The site considered here posed a problem of mixed chemistry: nonpolar side chains lay among amides, hydroxyls and charged groups, across helices and neighbouring strands. A binder had to cover the greasy parts without stranding polar groups away from water. The target was a DUF4864 domain-containing protein from Planktotalea, possibly a single domain of it, and the binder was a nanobody.

Target sequence: MFIRFIATLTLLLTLSFSGVANAQDSAKPQITGTIQNQFDAFSTDDFEKAFTYASPFIKQLFGTHQNFGVMVSRSYPMVHRAEDVRFLELRTIAGSLYQKVQVRDANGQIHFLDYQMIQGENGWKINGVQLVKASGLSA

Starting nanobody, numbered sequentially along the chain: EVQLVESGGGLVQTGGSLRLSCTASGSYFIKGDMGWYRQVPGTQYELVAGILDDGYTYYEDSVKGRFTISRDNAKNTLYLQMNSLKPEDTGMYYCAGLRIPELRASWGQGTQVTVSS

Modelled complex:
């Protein structure tokens, strides 16, 4: 009667994460990617796709991607046809992330926008966009 | 914080009219992109009408031609003129801004609209 004891060597993989990045810093690529994808959708009037990057709050606020598209095209022409997009500082204000963005509009004018970002079930979502002044204004 | 205050609701017969008003507390001015919302009990809020900063207006399909959103900047007041009311228009009506990163406007208490047969 041979009892074979199979000793299972449990290899504990201890991954030492030295210098864990700030959650804000590690999120920036996803945040800027989300914003850029929405700019790309706006550039082809794909308001249905652009609306998918909006938060549940923004979706409730506008109801439909058609209403959302009307607002963007009339109130944010620099977002509707954004050129030369530059992602500036990302900040936390009252527990929310704000991504500052510089854009050039169709007339060549520079605008600064502040994107409020929240993390949704399916990635980062845009919860608000504010036009900000260029000089000295942090928001 | 900014508080929006709705008024002008009431009980009205089918085919009747109501005019809703929205004002803001404090020194906040009702400008920029604004909207009227309604909630029928047991449902989600729905956008009824919107007015953009440039004066452009848009409406939910079931109210188009019957409702008119307007703004009087001098009175700091947003309006919803509601004509040819139907029982389906019954609900609690709220005003809110459409751009909210710097404004944490909460929904006020709303104003009840009840349309009887």
């Amino acid at each position: 009667m041979f009892i074979r004891f199979i000793a299972t060597l449990t290899l504990l993989l201890t991954l030492s994460f030295s210098g864990v990045a700030n959650a804000q810093d590690s999120a920036k690529p996803q945040i800027t990617g989300t914003i850029q994808n929405q700019f790309d959708a706006f550039s082809t009037d794909d308001f249905e796709k652009a609306f998918t990057y909006a938060s549940p709050f923004i979706k409730q606020l506008f109801g439909t991607h058609q209403n959302f598209g009307v607002m963007v095209s009339r109130s944010y022409p620099m977002v509707h046809r954004a050129e030369d997009v530059r992602f500036l500082e990302l900040r936390t204000i009252a527990g929310s992330l704000y991504q500052k963005v510089q854009v050039r509009d169709a007339n060549g004018q520079i605008h600064f926008l502040d994107y409020q970002m929240i993390q949704g079930e399916n990635g980062w979502k845009i919860n608000g966009v504010q036009l900000v002044k260029a000089s000295g204004l942090s928001a | 914080e900014v508080q929006l205050v709705e008024s002008g609701g009431g009980l009205v017969q089918t085919g009747g009219s109501l005019r809703l008003s929205c004002t803001a507390s404090g020194s906040y001015f009702i400008k920029g992109d604004m909207g009227w919302y309604r909630q029928v009990p047991g449902t989600q809020y729905e956008l009824v009408a919107g007015i953009l900063d440039d004066g452009y207006t848009y409406y939910e399909d079931s109210v188009k031609g019957r409702f008119t959103i307007s703004r009087d900047n001098a009175k700091n007041t947003l309006y919803l003129q509601m004509n040819s009311l139907k029982p389906e228009d019954t609900g609690m009506y709220y005003c809110a801004g459409l751009r909210i990163p710097e404004l944490r406007a909460s929904w006020g208490q709303g104003t009840q609209v009840t349309v009887s047969s």

All structures were computed, and every effect on binding was a prediction from a modelled interface, never a measurement.

At the start, the binder's framework residues Tyr37, Tyr45 and Leu47, with Leu98 of CDR3, covered the target's helical stretch from Gln60 to Phe62. CDR2 faced the target's Asn67, Val70, Met71 and Arg74. Each candidate was made from, and compared with, the best design so far, called the template.

## Candidate 1: positions 52 and 98

Arginine in place of Leu52 in CDR2, with isoleucine in place of Leu98 in CDR3, was expected to reduce affinity. Leu52 had rested against the target's Val70, Met71 and Arg74, and Leu98 against its Leu61 and Phe62. The candidate could not be placed reliably. A positive charge beside the target's Arg74 was a plausible cause, although isoleucine's different branching could also have mattered.

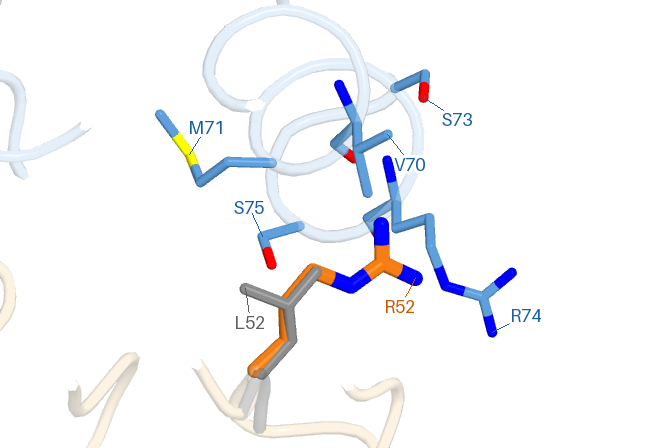
Arginine in place of Leu52, laid onto the earlier pose near the target's Val70, Met71 and Arg74, with the old side chain gray, the new one orange and target residues blue. These views use one predicted model apiece and draw its polar contacts as dashes; a bond that most other predictions lack is treated as absent in the text.

## Candidate 2: position 33

Tyrosine in place of Asp33 in CDR1 was expected to give a stronger binder. The aspartate had hydrogen-bonded to the target's Ser75. The tyrosine instead lay against Leu61 and Phe62 and hydrogen-bonded to the Leu61 backbone, so a ring with a polar tip seemed to suit this patch. The pose shifted, bringing the binder's Leu103 onto the target's Gln130 and its Ala105 onto the target's Phe57. This became the template.

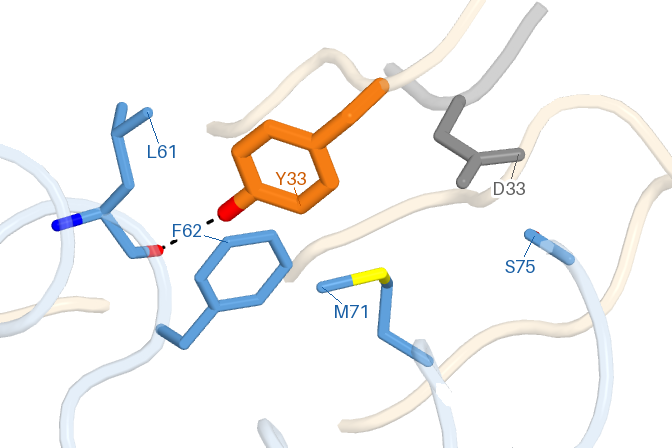
Tyrosine in place of Asp33, with the target's Leu61, Phe62, Met71 and Ser75.

## Candidate 3: position 100

Phenylalanine in place of Ile100 in CDR3 was expected to leave affinity about the same. Isoleucine had only grazed the target's Gln130, whereas the ring packed against it. Covering a polar side chain with more hydrocarbon apparently offered little, and Ile100 stayed.

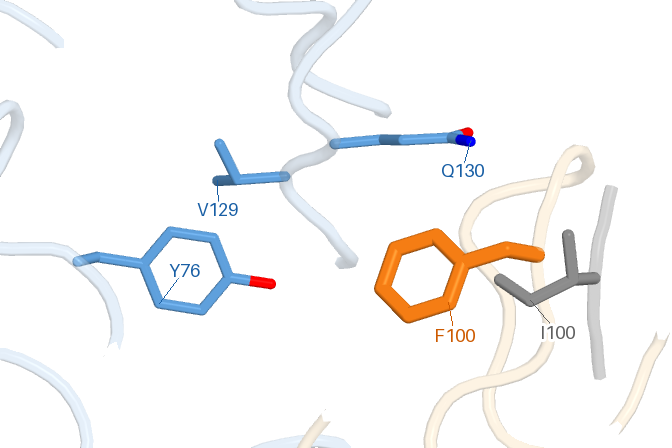
Phenylalanine in place of Ile100, with the target's Tyr76, Val129 and Gln130.

## Candidate 4: position 54

With arginine in place of Asp54 in CDR2, the candidate was expected to be a much weaker binder. The aspartate had formed a salt bridge with the target's Arg74, and no dependable pose emerged after the substitution. The likely reason was that an attraction between opposite charges had become a repulsion.

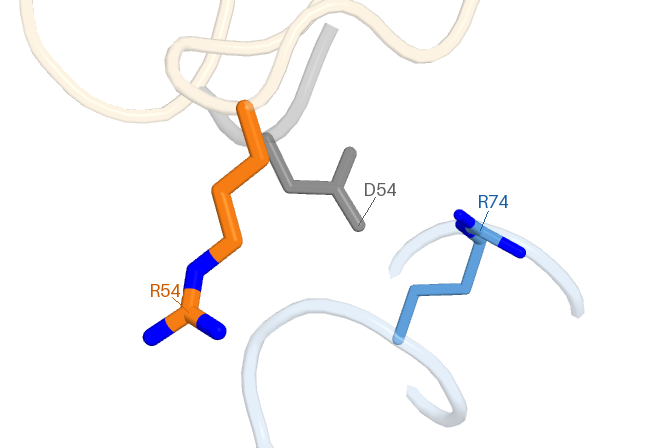
Arginine in place of Asp54, laid onto the earlier pose beside the target's Arg74.

## Candidate 5: position 58

Phenylalanine in place of Tyr58 in CDR2 was expected to enhance affinity. Both rings packed against the target's Asn67, so the contacts did not explain the gain. The tyrosine hydroxyl had no hydrogen bond to the target, and removing it may have spared a cost in lost hydration. Phe58 joined the template.

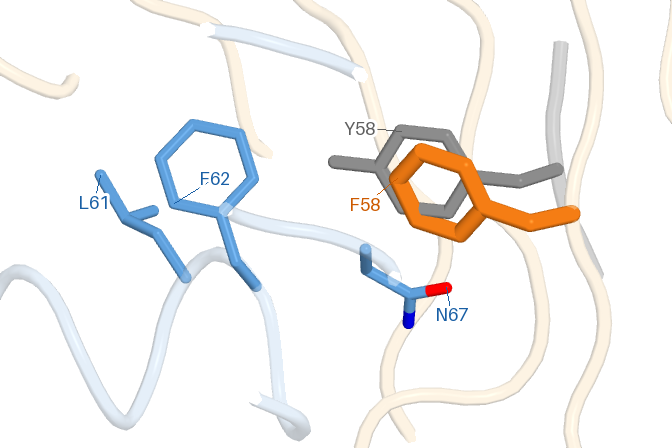
Phenylalanine in place of Tyr58, with the target's Leu61, Phe62 and Asn67.

## Candidate 6: positions 33 and 56

Valine in place of Tyr33 in CDR1 and threonine in place of Tyr56 in CDR2 were together expected to reduce affinity sharply. Tyr33 had engaged the target's Leu61 and Phe62, while Tyr56 had covered its Val70 and Arg74. The model settled on no convincing arrangement. Short, branched side chains probably could not reach as the rings had, though the loss could not be divided between them.

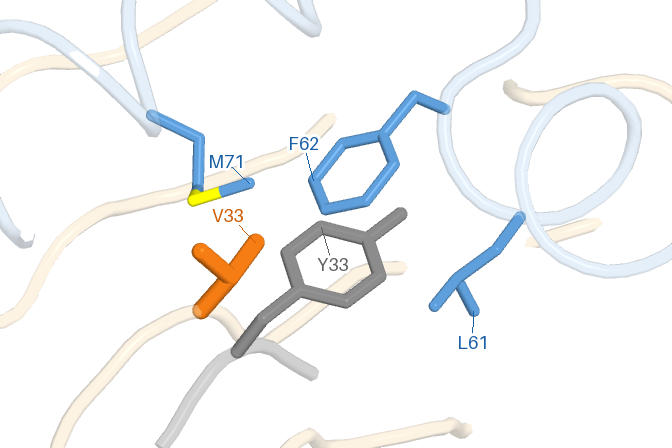
Valine in place of Tyr33, with the target's Leu61, Phe62 and Met71.

## Candidate 7: position 101

Serine in place of Pro101 in CDR3 was expected to make little difference to affinity. Either residue merely brushed the target's Gln130, suggesting that this template asked little of the position. The proline was kept.

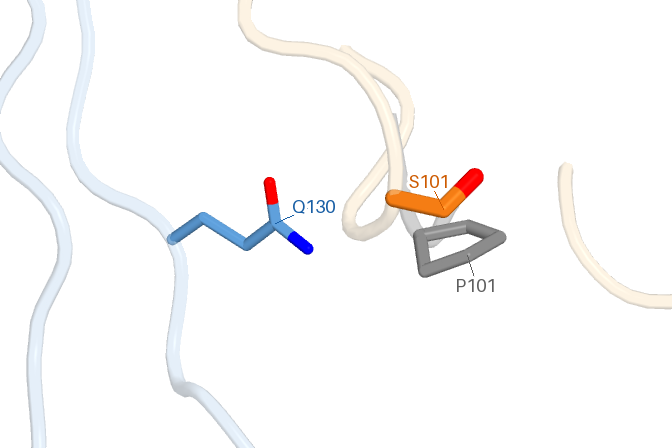
Serine in place of Pro101, beside the target's Gln130.

## Candidate 8: positions 52 and 103

Tyrosine in place of Leu52 in CDR2, combined with glycine in place of Leu103 in CDR3, was expected to make a far weaker binder. The tyrosine still met the target's Val70 and Met71 and hydrogen-bonded to the Met71 backbone, but lost Arg74. Glycine only skimmed the target's Val129 and Gln130, where leucine had packed.

In the shifted pose, the binder's Ile100 reached the target's Ser75 and its Pro101 reached the target's Leu131. These gains evidently did not compensate, whether the trouble was bulk in CDR2 or lost packing and added flexibility in CDR3.

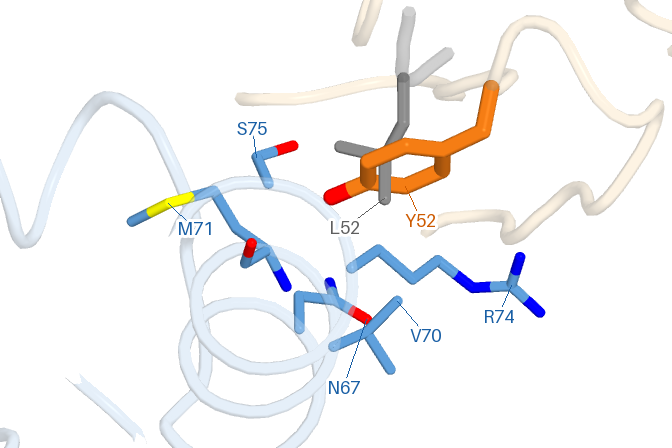
Tyrosine in place of Leu52, with the target's Asn67, Val70, Met71 and Arg74.

## Candidate 9: positions 33 and 98

Glutamine in place of Tyr33 in CDR1, with proline in place of Leu98 in CDR3, was expected to reduce affinity greatly. Both original residues had leaned on the target's Leu61, with Tyr33 also covering Phe62, and the new pose was uncertain. Glutamine lacked a broad nonpolar face, while proline removed a backbone hydrogen-bond donor and could have bent the base of CDR3. Either might have been responsible.

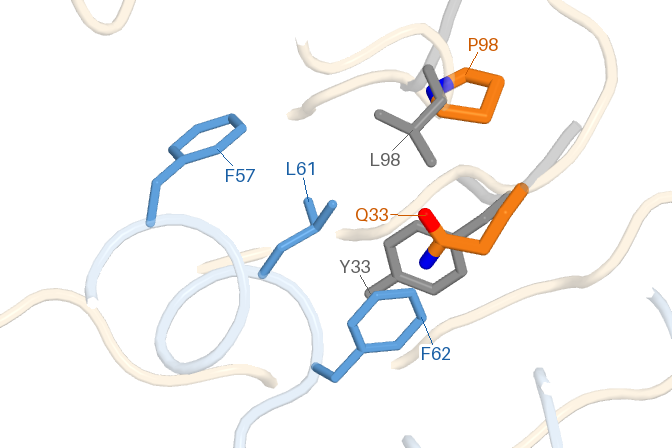
Glutamine in place of Tyr33 and proline in place of Leu98, with the target's Phe57, Leu61 and Phe62.

## Candidate 10: position 32

Phenylalanine in place of Gly32 in CDR1 was expected to give a binder of similar strength. Neither residue touched the target consistently, so the ring added no interface. The binder's Leu52 lost contact with the target's Val70, and its Leu98 with the target's Leu61, at no evident cost. The template was unchanged.

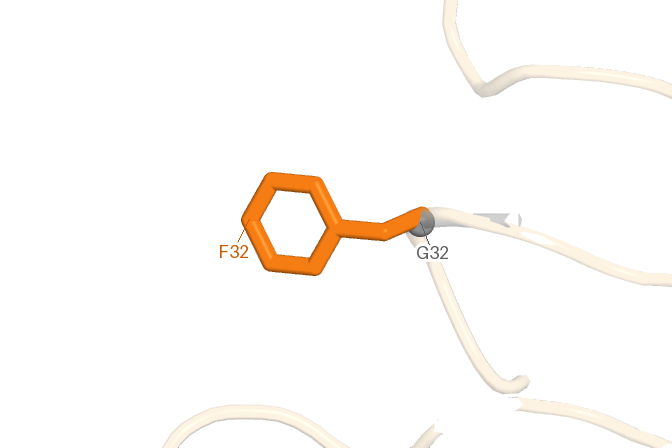
Phenylalanine in place of Gly32, with no target residue close enough to be drawn.

## Candidate 11: positions 102 and 103

Serine in place of Glu102 and threonine in place of Leu103, both in CDR3, were expected to enhance affinity. The glutamate had hardly reached the target's Gln130; after a shift in pose, the serine sat against its Phe57, which the binder's Ala105 had left. Thr103 made no lasting contact, giving up the leucine's packing on the target's Val129 and Gln130.

The contacts alone did not explain the gain. Smaller, uncharged side chains may have let the loop settle more comfortably. Both entered the template, with neither tested alone.

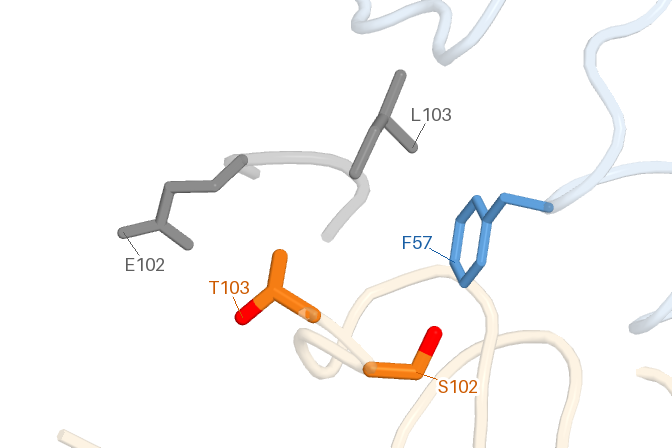
Serine in place of Glu102 and threonine in place of Leu103, with the old binder laid onto the new pose near the target's Phe57.

## Candidate 12: positions 52 and 98

A much weaker binder was expected from tyrosine in place of Leu52 in CDR2 and phenylalanine in place of Leu98 in CDR3. The tyrosine hydrogen-bonded to the target's Asn67 and to the backbone at Asn67 and Met71, but again lost Arg74. Phe98 covered the target's Leu61 and Phe62, as leucine had.

The pose moved: CDR3 gained contacts with the target's Ser75, Val129 and Leu131, while the binder's Ser102 left the target's Phe57 and its Trp107 left the target's Gln60. The larger rings may have disturbed the fit more than the hydrogen bonds could repay.

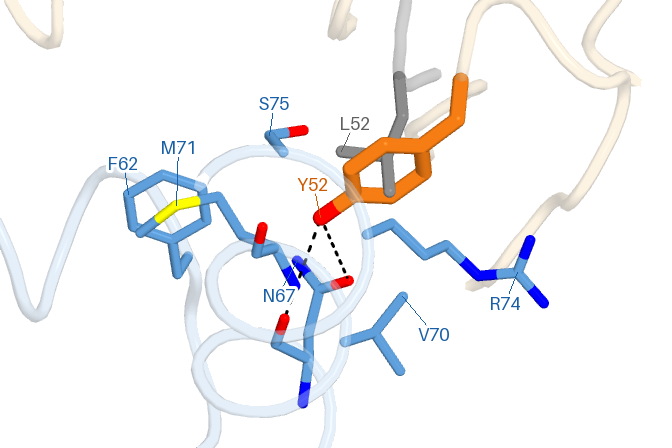
Tyrosine in place of Leu52, with the target's Asn67, Val70, Met71 and Arg74.

## Candidate 13: positions 52 and 97

Glycine in place of Leu52 in CDR2, alongside asparagine in place of Gly97 in CDR3, was expected to reduce affinity substantially. No trustworthy pose was found. Glycine left nothing to cover the target's Val70, Met71 and Arg74, and asparagine added polar bulk where Gly97 had just touched the target's Leu61. A cavity, crowding or both could have accounted for the result.

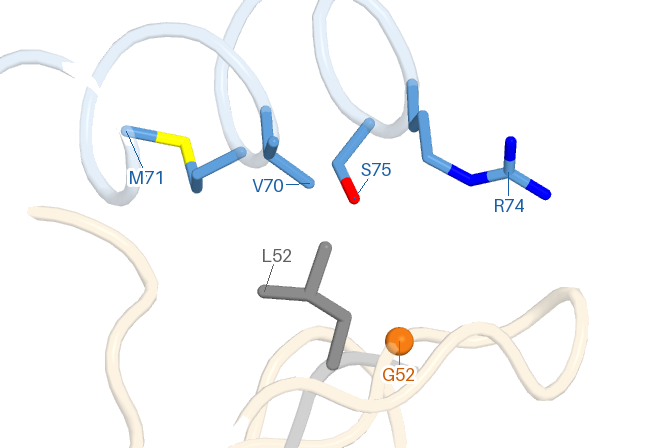
Glycine in place of Leu52, with the target's Val70, Met71, Arg74 and Ser75.

## Candidate 14: positions 56 and 58

Arginine in place of Tyr56 and tyrosine in place of Phe58, both in CDR2, were expected to yield a far weaker binder. The original rings had rested on the target's Val70, Arg74 and Asn67, and the candidate's placement was unresolved. Since earlier templates had accommodated Tyr58, suspicion fell mainly on Arg56, which brought a positive charge toward the target's Arg74.

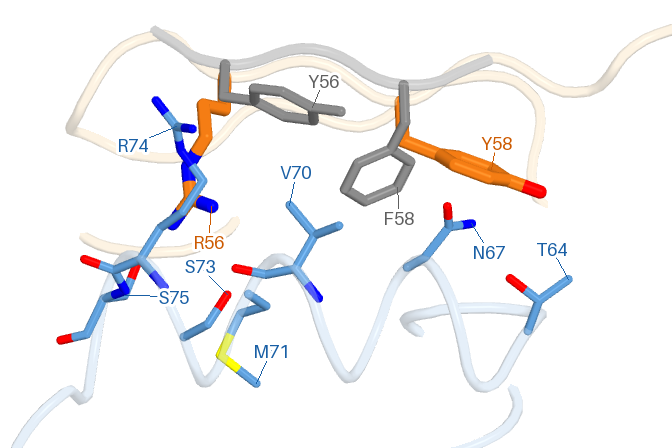
Arginine in place of Tyr56 and tyrosine in place of Phe58, laid onto the earlier pose near the target's Asn67, Val70 and Arg74.

## Candidate 15: positions 101 and 105

With serine in place of Pro101 and proline in place of Ala105, both in CDR3, the candidate was expected to be a stronger binder. Neither old residue had held a steady contact. Now Pro105 packed against the target's Phe57, and Ser101 lightly touched its Gln130 and Leu131.

As the pose shifted, the binder's Tyr45 gained packing and a backbone hydrogen bond with the target's Gln60, and its Ile100 reached the target's Tyr76. The binder's Tyr33 and Leu98 both released the target's Leu61. Proline's rigid ring plausibly suited an aromatic neighbour, and Ser101 alone had been neutral earlier, but that test used a different template. The pair was carried forward.

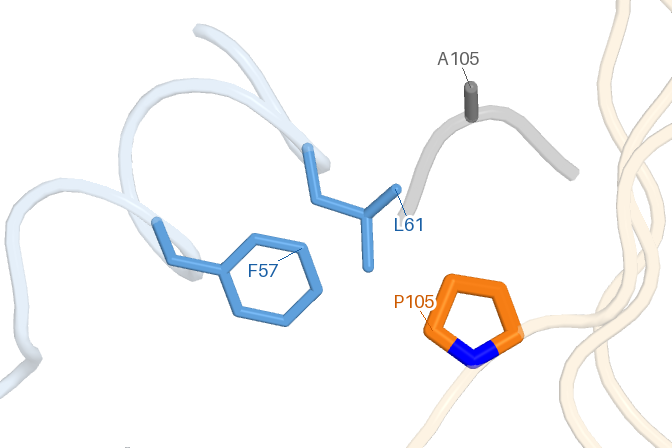
Proline in place of Ala105, with the old binder laid onto the new pose near the target's Phe57 and Leu61.

## Candidate 16: position 28

Leucine in place of Tyr28 in CDR1 was expected to leave affinity essentially unchanged. Neither side chain made steady contact with the target, which probably explained the indifference, although the binder's Ile100 lost its packing on the target's Leu131. Tyr28 remained.

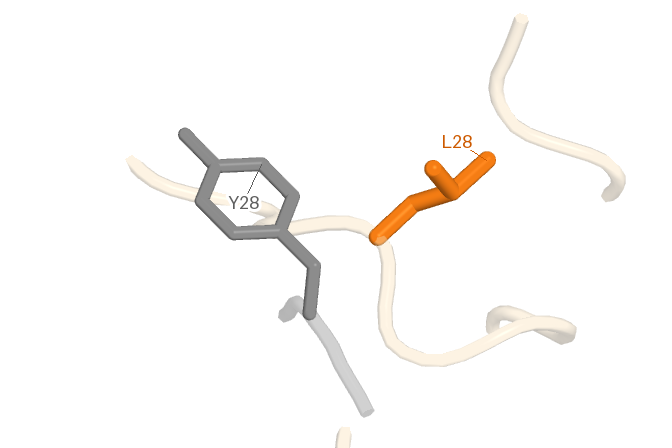
Leucine in place of Tyr28, with no target residue near enough to be drawn.

## Candidate 17: positions 52 and 101

Phenylalanine in place of Leu52 in CDR2, with proline in place of Ser101 in CDR3, was expected to reduce affinity markedly. The ring kept leucine's partners on the target, Val70, Met71 and Arg74, and the proline packed on its Leu131. However, the binder's Tyr33 and Leu47 lost the target's Phe62, and its Ile100 lost a backbone hydrogen bond with the target's Leu131.

New CDR3 contacts with the target's Phe62, Ser75 and Tyr76 apparently fell short. Extra bulk at position 52 or a stiffer loop could have unsettled the fit.

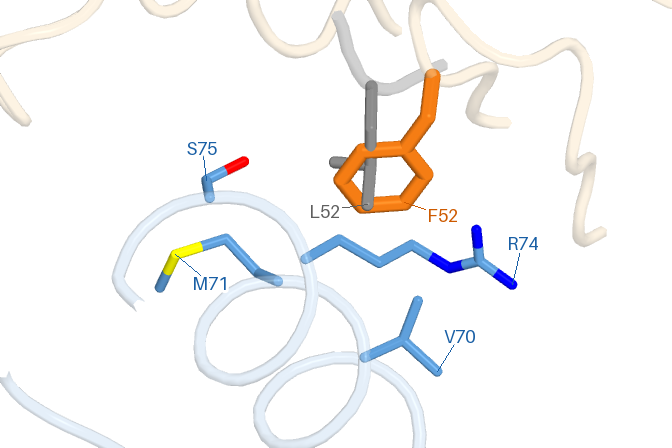
Phenylalanine in place of Leu52, with the target's Val70, Met71, Arg74 and Ser75.

## Candidate 18: position 104

Leucine in place of Arg104 in CDR3 was expected to give a weaker binder. The arginine had lain against the target's Phe57 and hydrogen-bonded to its Gln116 and the Asn127 backbone. Leucine, shorter and without side-chain donors, kept none of these contacts.

The binder's Tyr33 and Leu98 returned to the target's Leu61 as the pose moved, but backbone hydrogen bonds from its Tyr45 to the target's Gln60 and from its Ile100 to the target's Leu131 disappeared. Arg104 therefore seemed to anchor the whole arrangement, and it was retained.

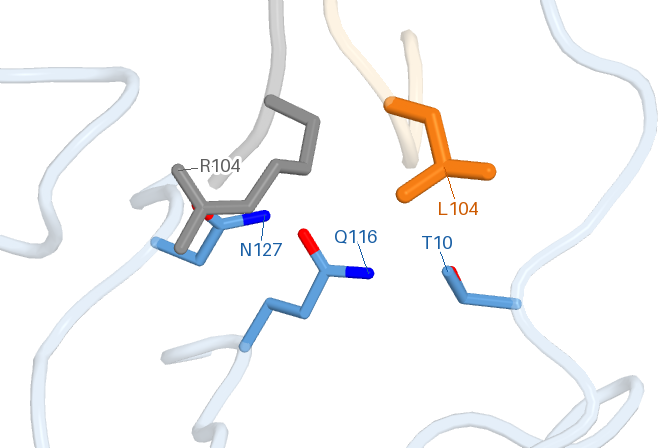
Leucine in place of Arg104, with the old binder laid onto the new pose near the target's Gln116 and Asn127.

## The resulting design

Candidate 15 was the best overall, with a confidently modelled interface, and was expected to be a far stronger binder than the start. It carried the substitutions Tyr33, Phe58, Ser101, Ser102, Thr103 and Pro105.

Final sequence: EVQLVESGGGLVQTGGSLRLSCTASGSYFIKGYMGWYRQVPGTQYELVAGILDDGYTFYEDSVKGRFTISRDNAKNTLYLQMNSLKPEDTGMYYCAGLRISSTRPSWGQGTQVTVSS

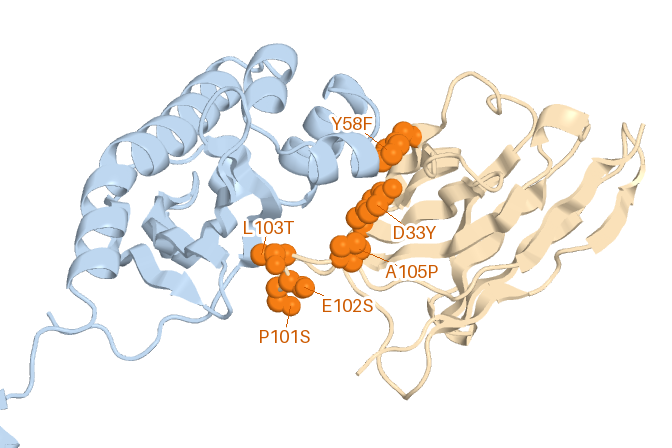
The final complex, with the target pale blue, the binder pale orange and side chains that differ from the start shown as orange spheres.

The predictions favored aromatic and aliphatic cover for the target's Gln60, Leu61 and Phe62, supplied by the binder's Tyr33, Tyr37, Tyr45, Leu47 and Trp107. Along the target's stretch from Asn67 to Arg74, they favored a medium-sized nonpolar residue at binder position 52, an acid at 54, tyrosine at 56 and phenylalanine at 58. Every candidate that replaced Leu52 fared worse, although each also carried another substitution.

In CDR3, they favored Ile100 and Thr103 lying along the target's strand from Gly128 to Leu131 with backbone hydrogen bonds, small polar residues at 101 and 102, a long hydrogen-bond donor at 104 and proline at 105 against the target's Phe57. They argued against positive charge near the target's Arg74, against swapping the rings at binder positions 33 and 56 for short side chains, and against accepting extra contacts at the expense of the overall fit.